# Editing a nanobody against a bacterial anti-sigma factor antagonist

A single tyrosine stands on the helix that borders this binding site, next to an extended strand and among several glutamates. The site belongs to a bacterial anti-sigma factor antagonist, and the binder is a nanobody of 125 residues.

Target sequence: MREFEINLEPLSPEVTLIHVAGWLDAHTFEYMEQTVNNLFAEGKSRLAIDLSQVEYISSAGAGVFIGSLATAHEKGGNIVLMNPTEPVKEVFDMLGLSQVFTFAQTKPAALTALKAAK

Starting binder: QVQLVESGGGSVQAGGSLRLSCAASGQFSLVLSMGWFRQAPGKEREGVAALNRIPTDTYYADSVKGRFTVSLDNAKNTVYLQMNSLKPEDTALYYCAAQNSFRLKRFDEKKVDYWGQGTQVTVSA

Folding the sequences together gives this model.
């Protein structure tokens, strides 16, 4: 089991990439939520979230993304998800979340999707 | 990027106190953890104290527990190290460090993204 980790990377002055690793569940979802809320408070509303190292996600973990997307939209930004593993994508599909998020496979694609949003 | 500037070092007699400051500037929103390392002459650099900004947790080396306190002033983007009951073995060059990462209960030197230039602390017997 990979240890839970969050890492922040600037993709541009306006766009922040959030790398998440390990399990995003009832024990860890609040760290993710607080990280995103702090970025919003500091004026960063255009976010890419790399899910390629997330091994497991619960309903509670997935729920963070809906609230965060709504807040990003309120602030004129957006959230793009990157490279979820197959199990993680299945959870998003089962919860009806796959049609509300844009997915990207590369940093340039994520940047393009985030720059197009208002 | 993030720039870190330490201040507050100096000389003090054993039993005394000093407060170090580390002001962060630049893209502070990228910083998830901050802390202090020290290097005494002829020794390897070691971790002293650290905190995560999100959530705020603190970590201390065993040698400083109960004597040192790390804290953060978010309004000033400044981390502090309050050093009490200082001992001659605390004499070292103290470095501020910052990471773009959050790990539960860890502040790993190999993961430091930004370093300050250091401030000297000298404790005389």
């Amino acid at each position: 089991m990979r240890e839970f980790e969050i890492n922040l990377e600037p993709l541009s002055p306006e766009v922040t990439l959030i790398h998440v690793a390990g399990w995003l569940d009832a024990h860890t979802f609040e760290y993710m939520e607080q990280t995103v809320n702090n970025l919003f408070a500091e004026g960063k509303s255009r976010l890419a979230i790399d899910l390629s190292q997330v091994e497991y996600i619960s309903s509670a973990g997935a729920g963070v993304f809906i609230g965060s997307l709504a807040t990003a939209h309120e602030k004129g930004g957006n959230i793009v998800l990157m490279n979820p593993t197959e199990p993680v994508k299945e959870v998003f599909d089962m919860l009806g979340l796959s049609q509300v998020f844009t997915f990207a496979q590369t940093k340039p694609a994520a940047l393009t999707a985030l720059k197009a949003a208002k | 990027q993030v720039q870190l500037v330490e201040s507050g070092g100096g000389s003090v007699q054993a039993g005394g106190s000093l407060r170090l400051s580390c002001a962060a500037s630049g893209q502070f929103s990228l910083v998830l953890s901050m802390g202090w390392f020290r290097q005494a002459p002829g020794k390897e650099r070691e971790g002293v104290a650290a905190l995560n900004r999100i959530p705020t947790d603190t970590y201390y080396a065993d040698s400083v527990k109960g004597r040192f306190t790390v804290s953060l002033d978010n309004a000033k983007n400044t981390v502090y190290l309050q050093m009490n009951s200082l001992k001659p073995e605390d004499t070292a060059l103290y470095y501020c460090a910052a990471q773009n990462s959050f790990r539960l209960k860890r502040f790993d030197e190999k993961k430091v993204d930004y370093w300050g230039q250091g401030t000297q602390v000298t404790v005389s017997a």

All structures and outcomes described here are computed, and none is measured. Numbering runs sequentially along each chain and follows no antibody scheme.

At the start, the binder's CDR3 lies along the target's strand, with Asn100 and Phe102 forming backbone hydrogen bonds to Leu8 and Ile6. Binder residues Pro55, Phe102 and Leu104 meet the target's Tyr31, while CDR1 touches Ile6, Leu8, Pro10 and Glu42. Each design is made from, and compared with, the best one so far, called the reference. Edits always refer to the binder.

## L104P

L104P, when compared with the reference, produces tighter predicted binding. Leu104 in CDR3 touches only the target's Tyr31, whereas proline lies against both Tyr31 and Phe4. The binder's Lys111 also gains a salt bridge to Glu5. Proline's compact ring may suit the two aromatic side chains while stiffening the loop. This design becomes the reference.

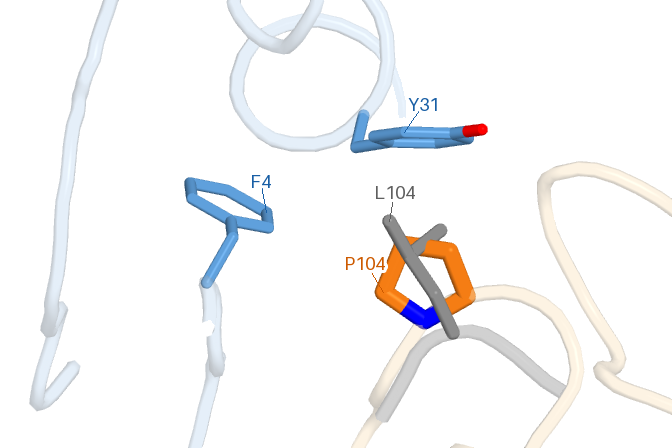
L104P beside the target's Phe4 and Tyr31, with the old side chain in gray, the new one in orange and target residues in blue. The close-ups each come from a single predicted structure, whose polar contacts are dashed; the text follows the consensus of the predictions, so the two can differ.

## S29R

Next to the reference, the S29R variant is predicted to bind the target worse. Arginine at this CDR1 position keeps serine's contact with the target's Glu42 but brings a positive charge close to Lys44. That repulsion probably outweighs the new contacts of binder Pro55 with Gln34 and Ser101 with Glu5. Serine stays.

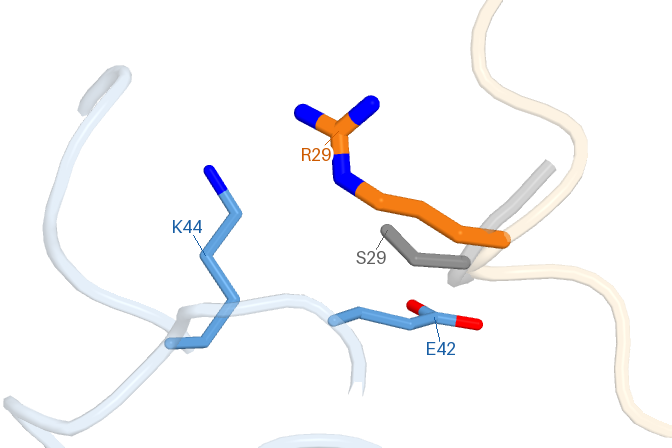
S29R with the target's Glu42 and Lys44.

## S29Y

S29Y is expected to strengthen the complex greatly. Where serine reaches only the target's Glu42, tyrosine rests on both Glu42 and Lys44, and the binder's Arg106 adds packing against Glu3. A broad, uncharged ring can plausibly cover the aliphatic parts of two oppositely charged side chains without repelling either. The edit is carried forward.

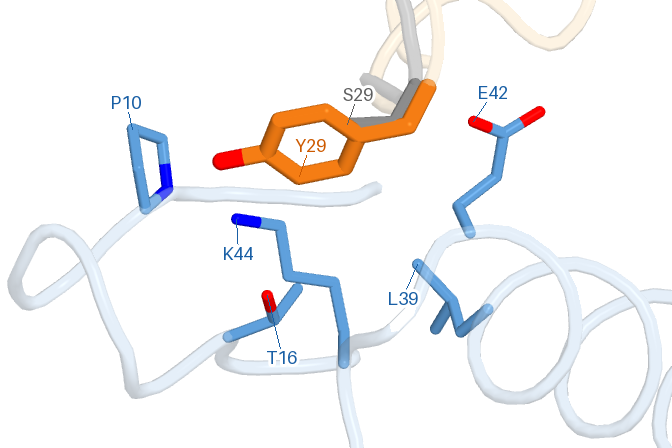
S29Y among the target's Pro10, Thr16, Leu39, Glu42 and Lys44.

## R106K

The R106K mutant is classed as neutral for predicted affinity. Lysine reproduces both the packing and the salt bridge that this CDR3 arginine makes with the target's Glu3, so either long cation appears to serve. The reference keeps arginine.

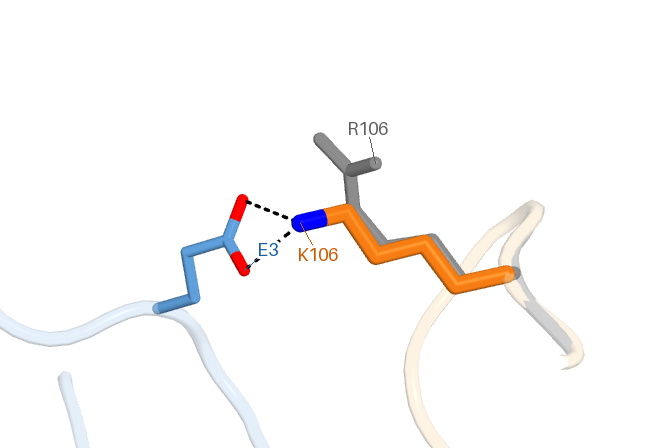
R106K with the target's Glu3.

## L32V + S101R + F102T

Together, L32V + S101R + F102T produce much looser predicted binding than the reference. Val32 in CDR1 retains the target's Leu8 but no longer reaches Ile6. Thr102 holds the backbone hydrogen bond to Ile6 while losing phenylalanine's contacts with Phe4 and Tyr31. Arg101 gains a salt bridge to Glu5, but the binder's Lys111 loses its own. Reduced hydrophobic packing is a likely cause, although the edits cannot be separated. None is kept.

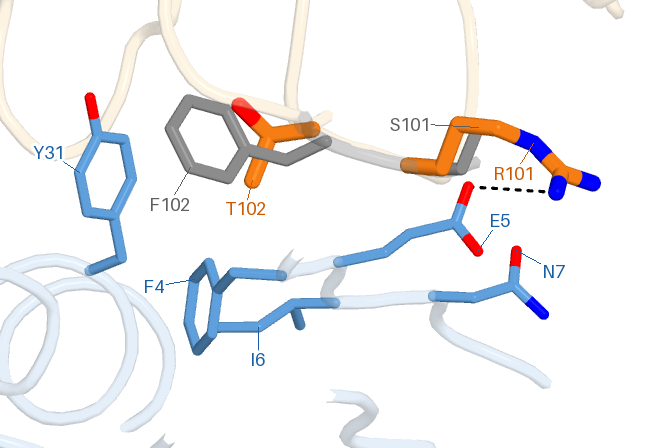
F102T and S101R with the target's Phe4, Glu5, Ile6, Asn7 and Tyr31.

## F102L + R103Q + K111F

The F102L + R103Q + K111F variant is predicted to bind worse than the reference. Leu102 preserves the backbone bond and the contact with the target's Tyr31, but misses Phe4. Arg103, which in this reference pairs with Glu3, gives way to a glutamine that hydrogen-bonds to Glu5. Phe111 gives up lysine's salt bridge to Glu5 and finds no lasting partner. Lost packing, lost charge pairs or both could be responsible, and the set is discarded.

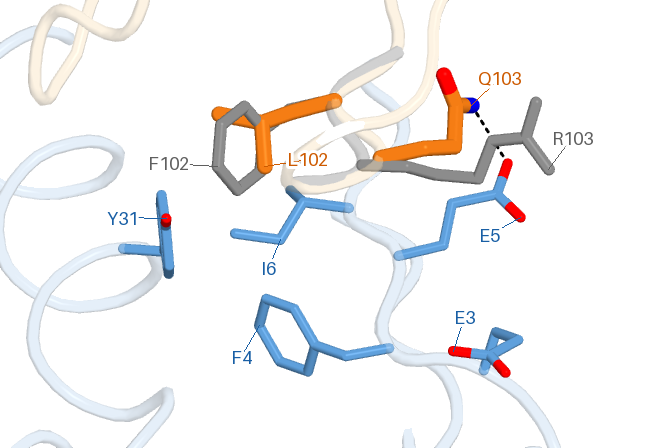
F102L and R103Q with the target's Glu3, Phe4, Glu5, Ile6 and Tyr31.

## L32I + P55Y + F102E

L32I + P55Y + F102E is expected to weaken the complex severely. Ile32 touches the same target residues as leucine, and Tyr55 in CDR2 adds Glu30 to proline's contacts with Tyr31 and Gln34. Glu102 keeps the backbone bond and meets Tyr31, but loses Phe4, while the binder's Arg103 switches its salt bridge from Glu3 to Glu5. A carboxylate in this hydrophobic spot is probably costly, though the other edits may contribute. The reference stands.

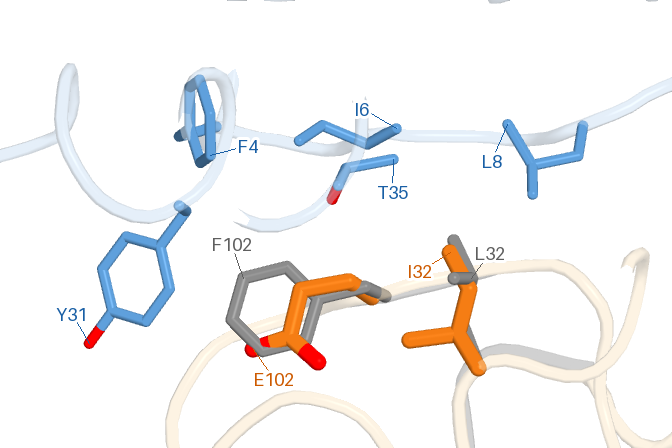
F102E and L32I with the target's Phe4, Ile6, Leu8, Tyr31 and Thr35.

## L30P

L30P counts as neutral for modelled affinity. Leucine in CDR1 touches the target's Leu8 and Pro10, and proline keeps only Pro10. Binder residues Gln27 and Tyr29 now also lean on Pro10, and Tyr29 hydrogen-bonds to Thr16, which may offset the loss. Leucine is retained.

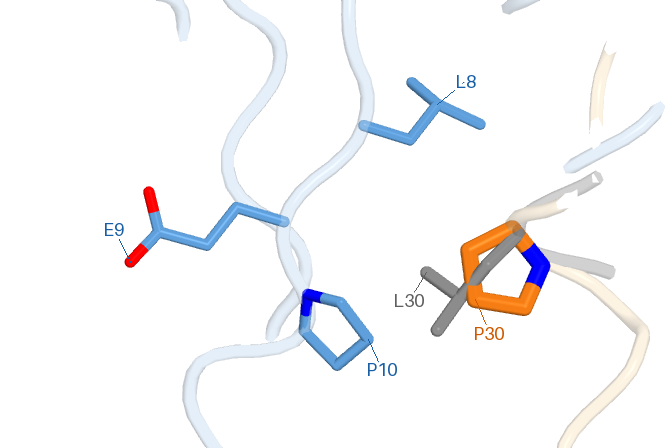
L30P with the target's Leu8, Glu9 and Pro10.

## Q27V + Y29E + K111R

Compared with the reference, Q27V + Y29E + K111R produces far looser predicted binding. Gln27 only grazes the target's Pro10, and valine makes no stable contact. Arg111 preserves the salt bridge to Glu5 and adds packing there. Glu29 stays against Glu42 but loses tyrosine's contact with Lys44. Removal of the ring is the most evident suspect, although this design does not isolate it. All three edits are dropped.

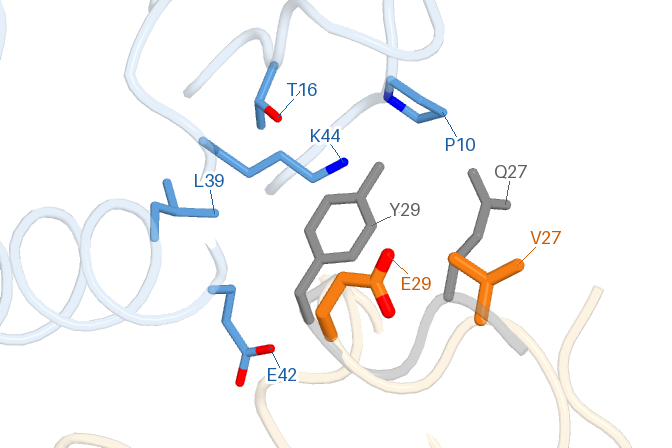
Y29E and Q27V with the target's Pro10, Thr16, Leu39, Glu42 and Lys44.

## S101D

Next to the reference, the S101D variant is predicted to bind less well. This CDR3 serine lies against the target's Asn7, whereas aspartate sits against Glu5, placing two negative charges together. Their repulsion seems to outweigh an added hydrogen bond from binder Asn100 to the Leu8 backbone. The edit is not adopted.

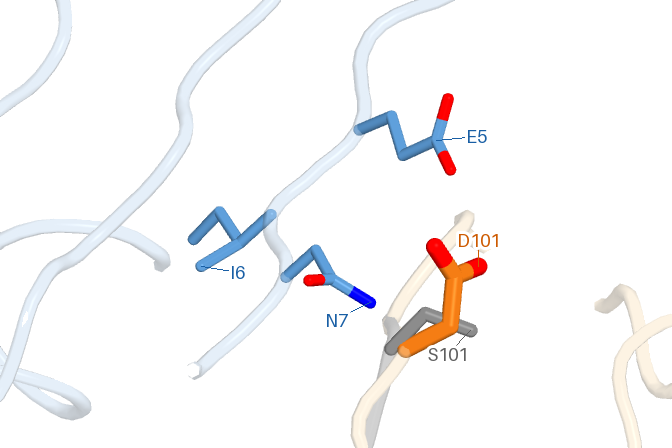
S101D with the target's Glu5, Ile6 and Asn7.

## P104M

P104M is expected to weaken the complex. Methionine touches the target's Phe4 and Tyr31 just as proline does, though the binder's Arg106 loses its packing on Glu3. Since both leucine and methionine fare worse than proline, its compact shape or its restraint of the backbone may matter more than hydrophobic bulk. Proline remains.

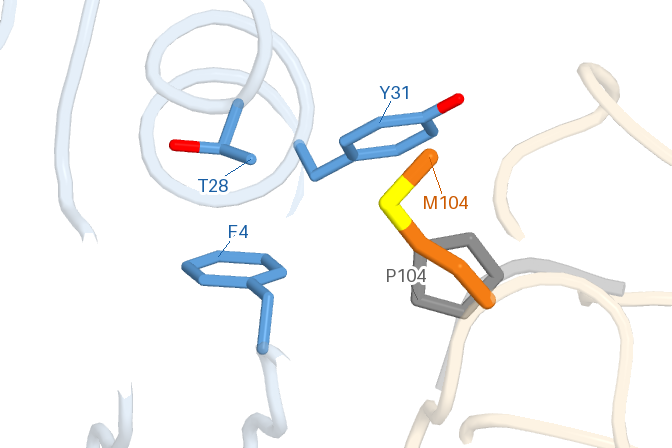
P104M with the target's Phe4, Thr28 and Tyr31.

## Y29E

On its own, Y29E is classed as reducing predicted affinity. Glutamate here touches both of tyrosine's target partners, Glu42 and Lys44, so the contacts alone do not explain the loss. It presumably offers less packing surface and an unfavorable charge near Glu42. The decline is smaller than with Q27V + Y29E + K111R, suggesting that the accompanying edits also mattered there. Tyrosine stays.

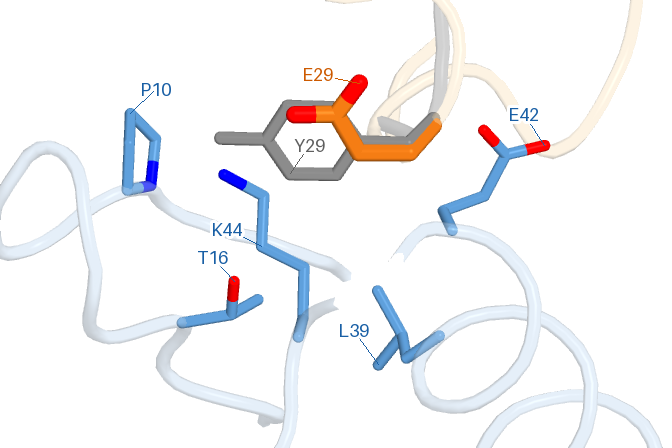
Y29E with the target's Pro10, Thr16, Leu39, Glu42 and Lys44.

## I54F + N100R + S101T

I54F + N100R + S101T, when compared with the reference, produces tighter predicted binding. Phe54 in CDR2 meets the same target helix residues as isoleucine, Gln34 and Asn38. Arg100 keeps the backbone pairing with Leu8, adds a further hydrogen bond to that backbone and packs against the residue. Thr101 turns serine's contact with Asn7 into a hydrogen bond and also touches Glu5. A firmer hold on the strand is a plausible explanation, but no single edit can be credited. All three enter the reference.

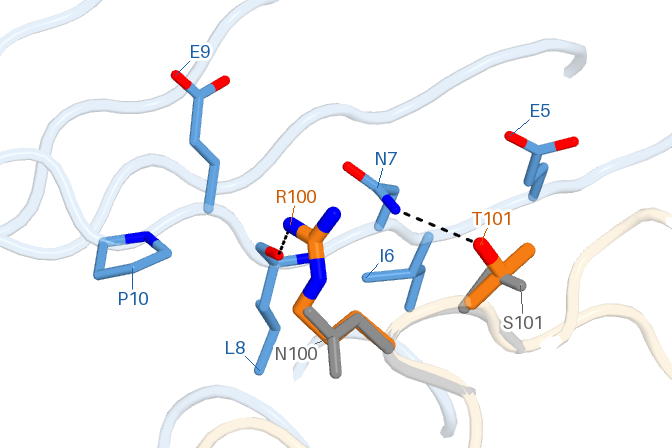
N100R and S101T along the target's strand from Glu5 to Pro10.

## L32I

The L32I variant is predicted to bind worse than the new reference. Both isomers touch the target's Ile6 and Leu8, so the contacts give no explanation. Branching nearer the backbone may fit this surface poorly, which would also be consistent with the earlier design containing valine. Leucine is kept.

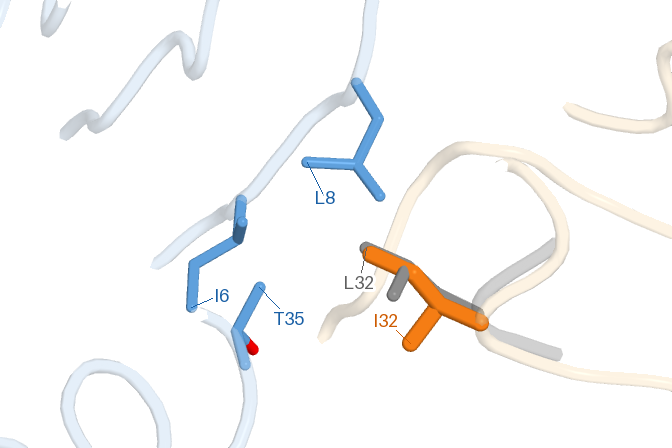
L32I with the target's Ile6, Leu8 and Thr35.

## R103I

R103I is expected to leave the strength of the complex about unchanged. Arginine forms a salt bridge to the target's Glu3 and packs against Glu5, while isoleucine simply packs against both. The binder's Arg106 also loses its packing on Glu3. The charge at position 103 thus appears dispensable when a side chain still covers these residues. The reference is unaltered.

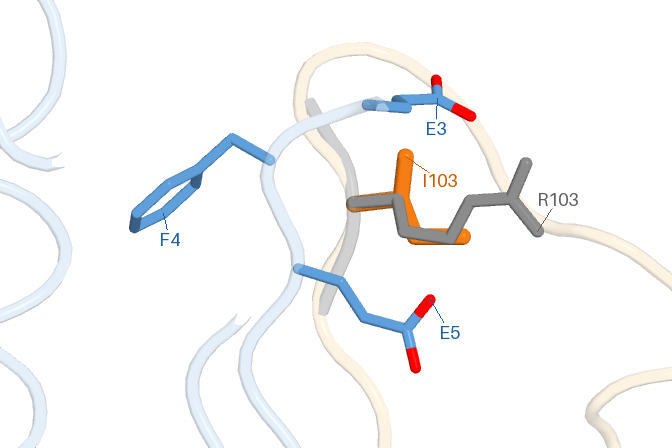
R103I with the target's Glu3, Phe4 and Glu5.

## R106K

In the present background, R106K is again neutral for predicted affinity. Lysine lies against the target's Glu3 and pairs with its charge as arginine does, supporting the view that the two are interchangeable here. Arginine remains in place.

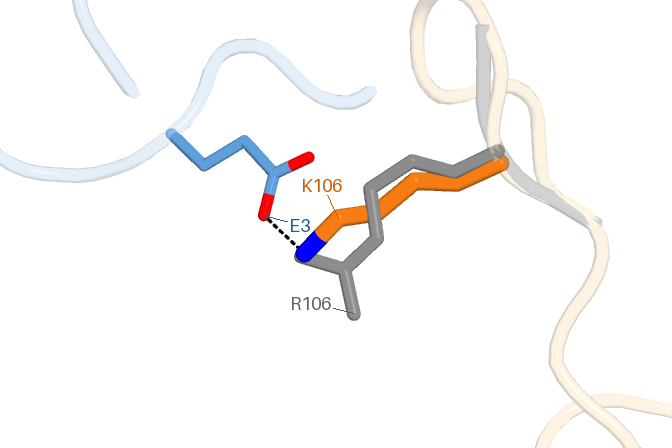
R106K beside the target's Glu3.

## R53K + F54V + T56G

In CDR2, R53K + F54V + T56G produces predicted binding about equal to that of the reference. Arg53, paired with the target's Glu42 in the starting design, now has no persistent contact, and lysine only brushes Asn38. Val54 preserves the contacts with Gln34 and Asn38, neither threonine nor glycine at 56 engages the target, and binder Pro55 loses Gln34. An aromatic ring at 54 therefore seems unnecessary, at least in this combination. The edits are not carried forward.

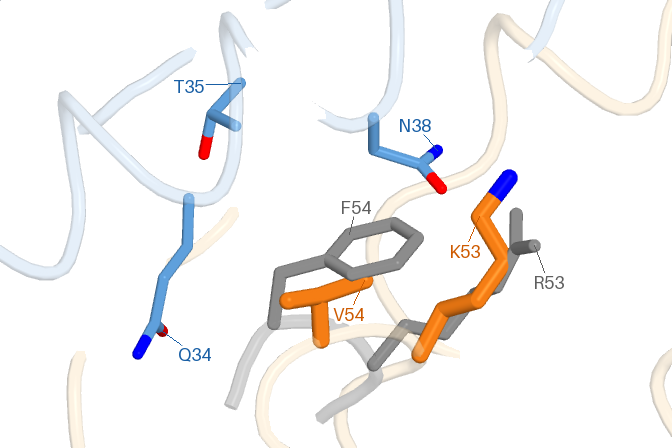
F54V and R53K with the target's Gln34, Thr35 and Asn38.

## R53K

Next to the reference, the R53K variant is predicted to bind about equally well. Lysine again makes a marginal contact with the target's Asn38, where arginine makes no steady one, and binder Pro55 again loses Gln34. That loss therefore does not require the edits at 54 and 56, and it appears to cost little. The reference stands.

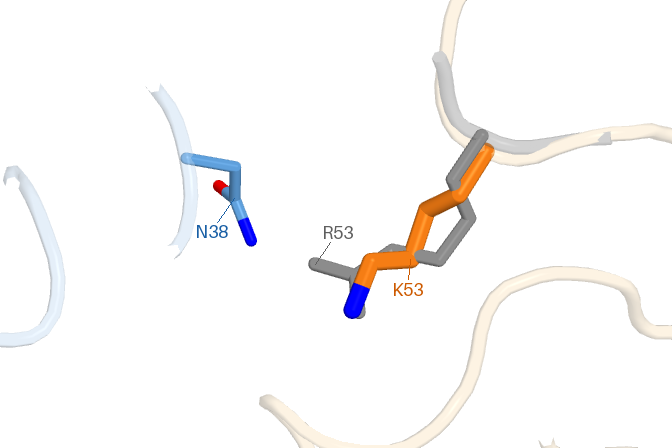
R53K with the target's Asn38.

## What the target asks of a binder

The best design overall carries S29Y + I54F + N100R + S101T + L104P. Its interface is modelled with confidence, and it is predicted to bind far better than the starting nanobody.

Final binder: QVQLVESGGGSVQAGGSLRLSCAASGQFYLVLSMGWFRQAPGKEREGVAALNRFPTDTYYADSVKGRFTVSLDNAKNTVYLQMNSLKPEDTALYYCAAQRTFRPKRFDEKKVDYWGQGTQVTVSA

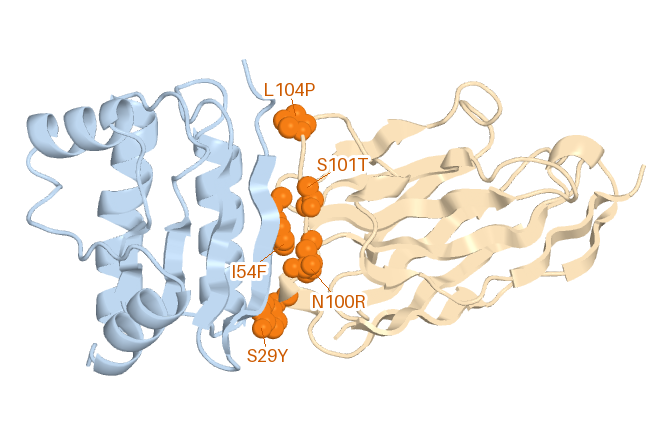
The final complex, with the target in pale blue, the binder in pale orange and side chains that differ from the start as orange spheres.

The predictions favor a CDR3 that pairs its backbone with the target's Ile6 and Leu8 and covers Phe4 and Tyr31 with Phe102 and Pro104. Every design replacing Phe102 fares worse, although each contains other edits. Arg100 and Thr101 add hydrogen bonds along the strand and are favored as part of a set with Phe54. In CDR1, the preferences are leucine at 32, against the target's Ile6 and Leu8, and a large uncharged ring at 29, where tyrosine gives the largest predicted gain and finally rests on Leu39, Glu42 and Lys44.

Elsewhere there is more latitude. The target's Glu3 accepts arginine or lysine at binder position 106, and Glu5 pairs with Lys111, whose contribution is never isolated. Isoleucine at 103, proline at 30, lysine at 53 and, in combination, valine at 54 with glycine at 56 are all tolerated.

The predictions argue against arginine or glutamate at 29, aspartate at 101 beside the target's Glu5, flexible aliphatic chains at 104, β-branched residues at 32 and, more tentatively, giving up the aromatic ring at 102.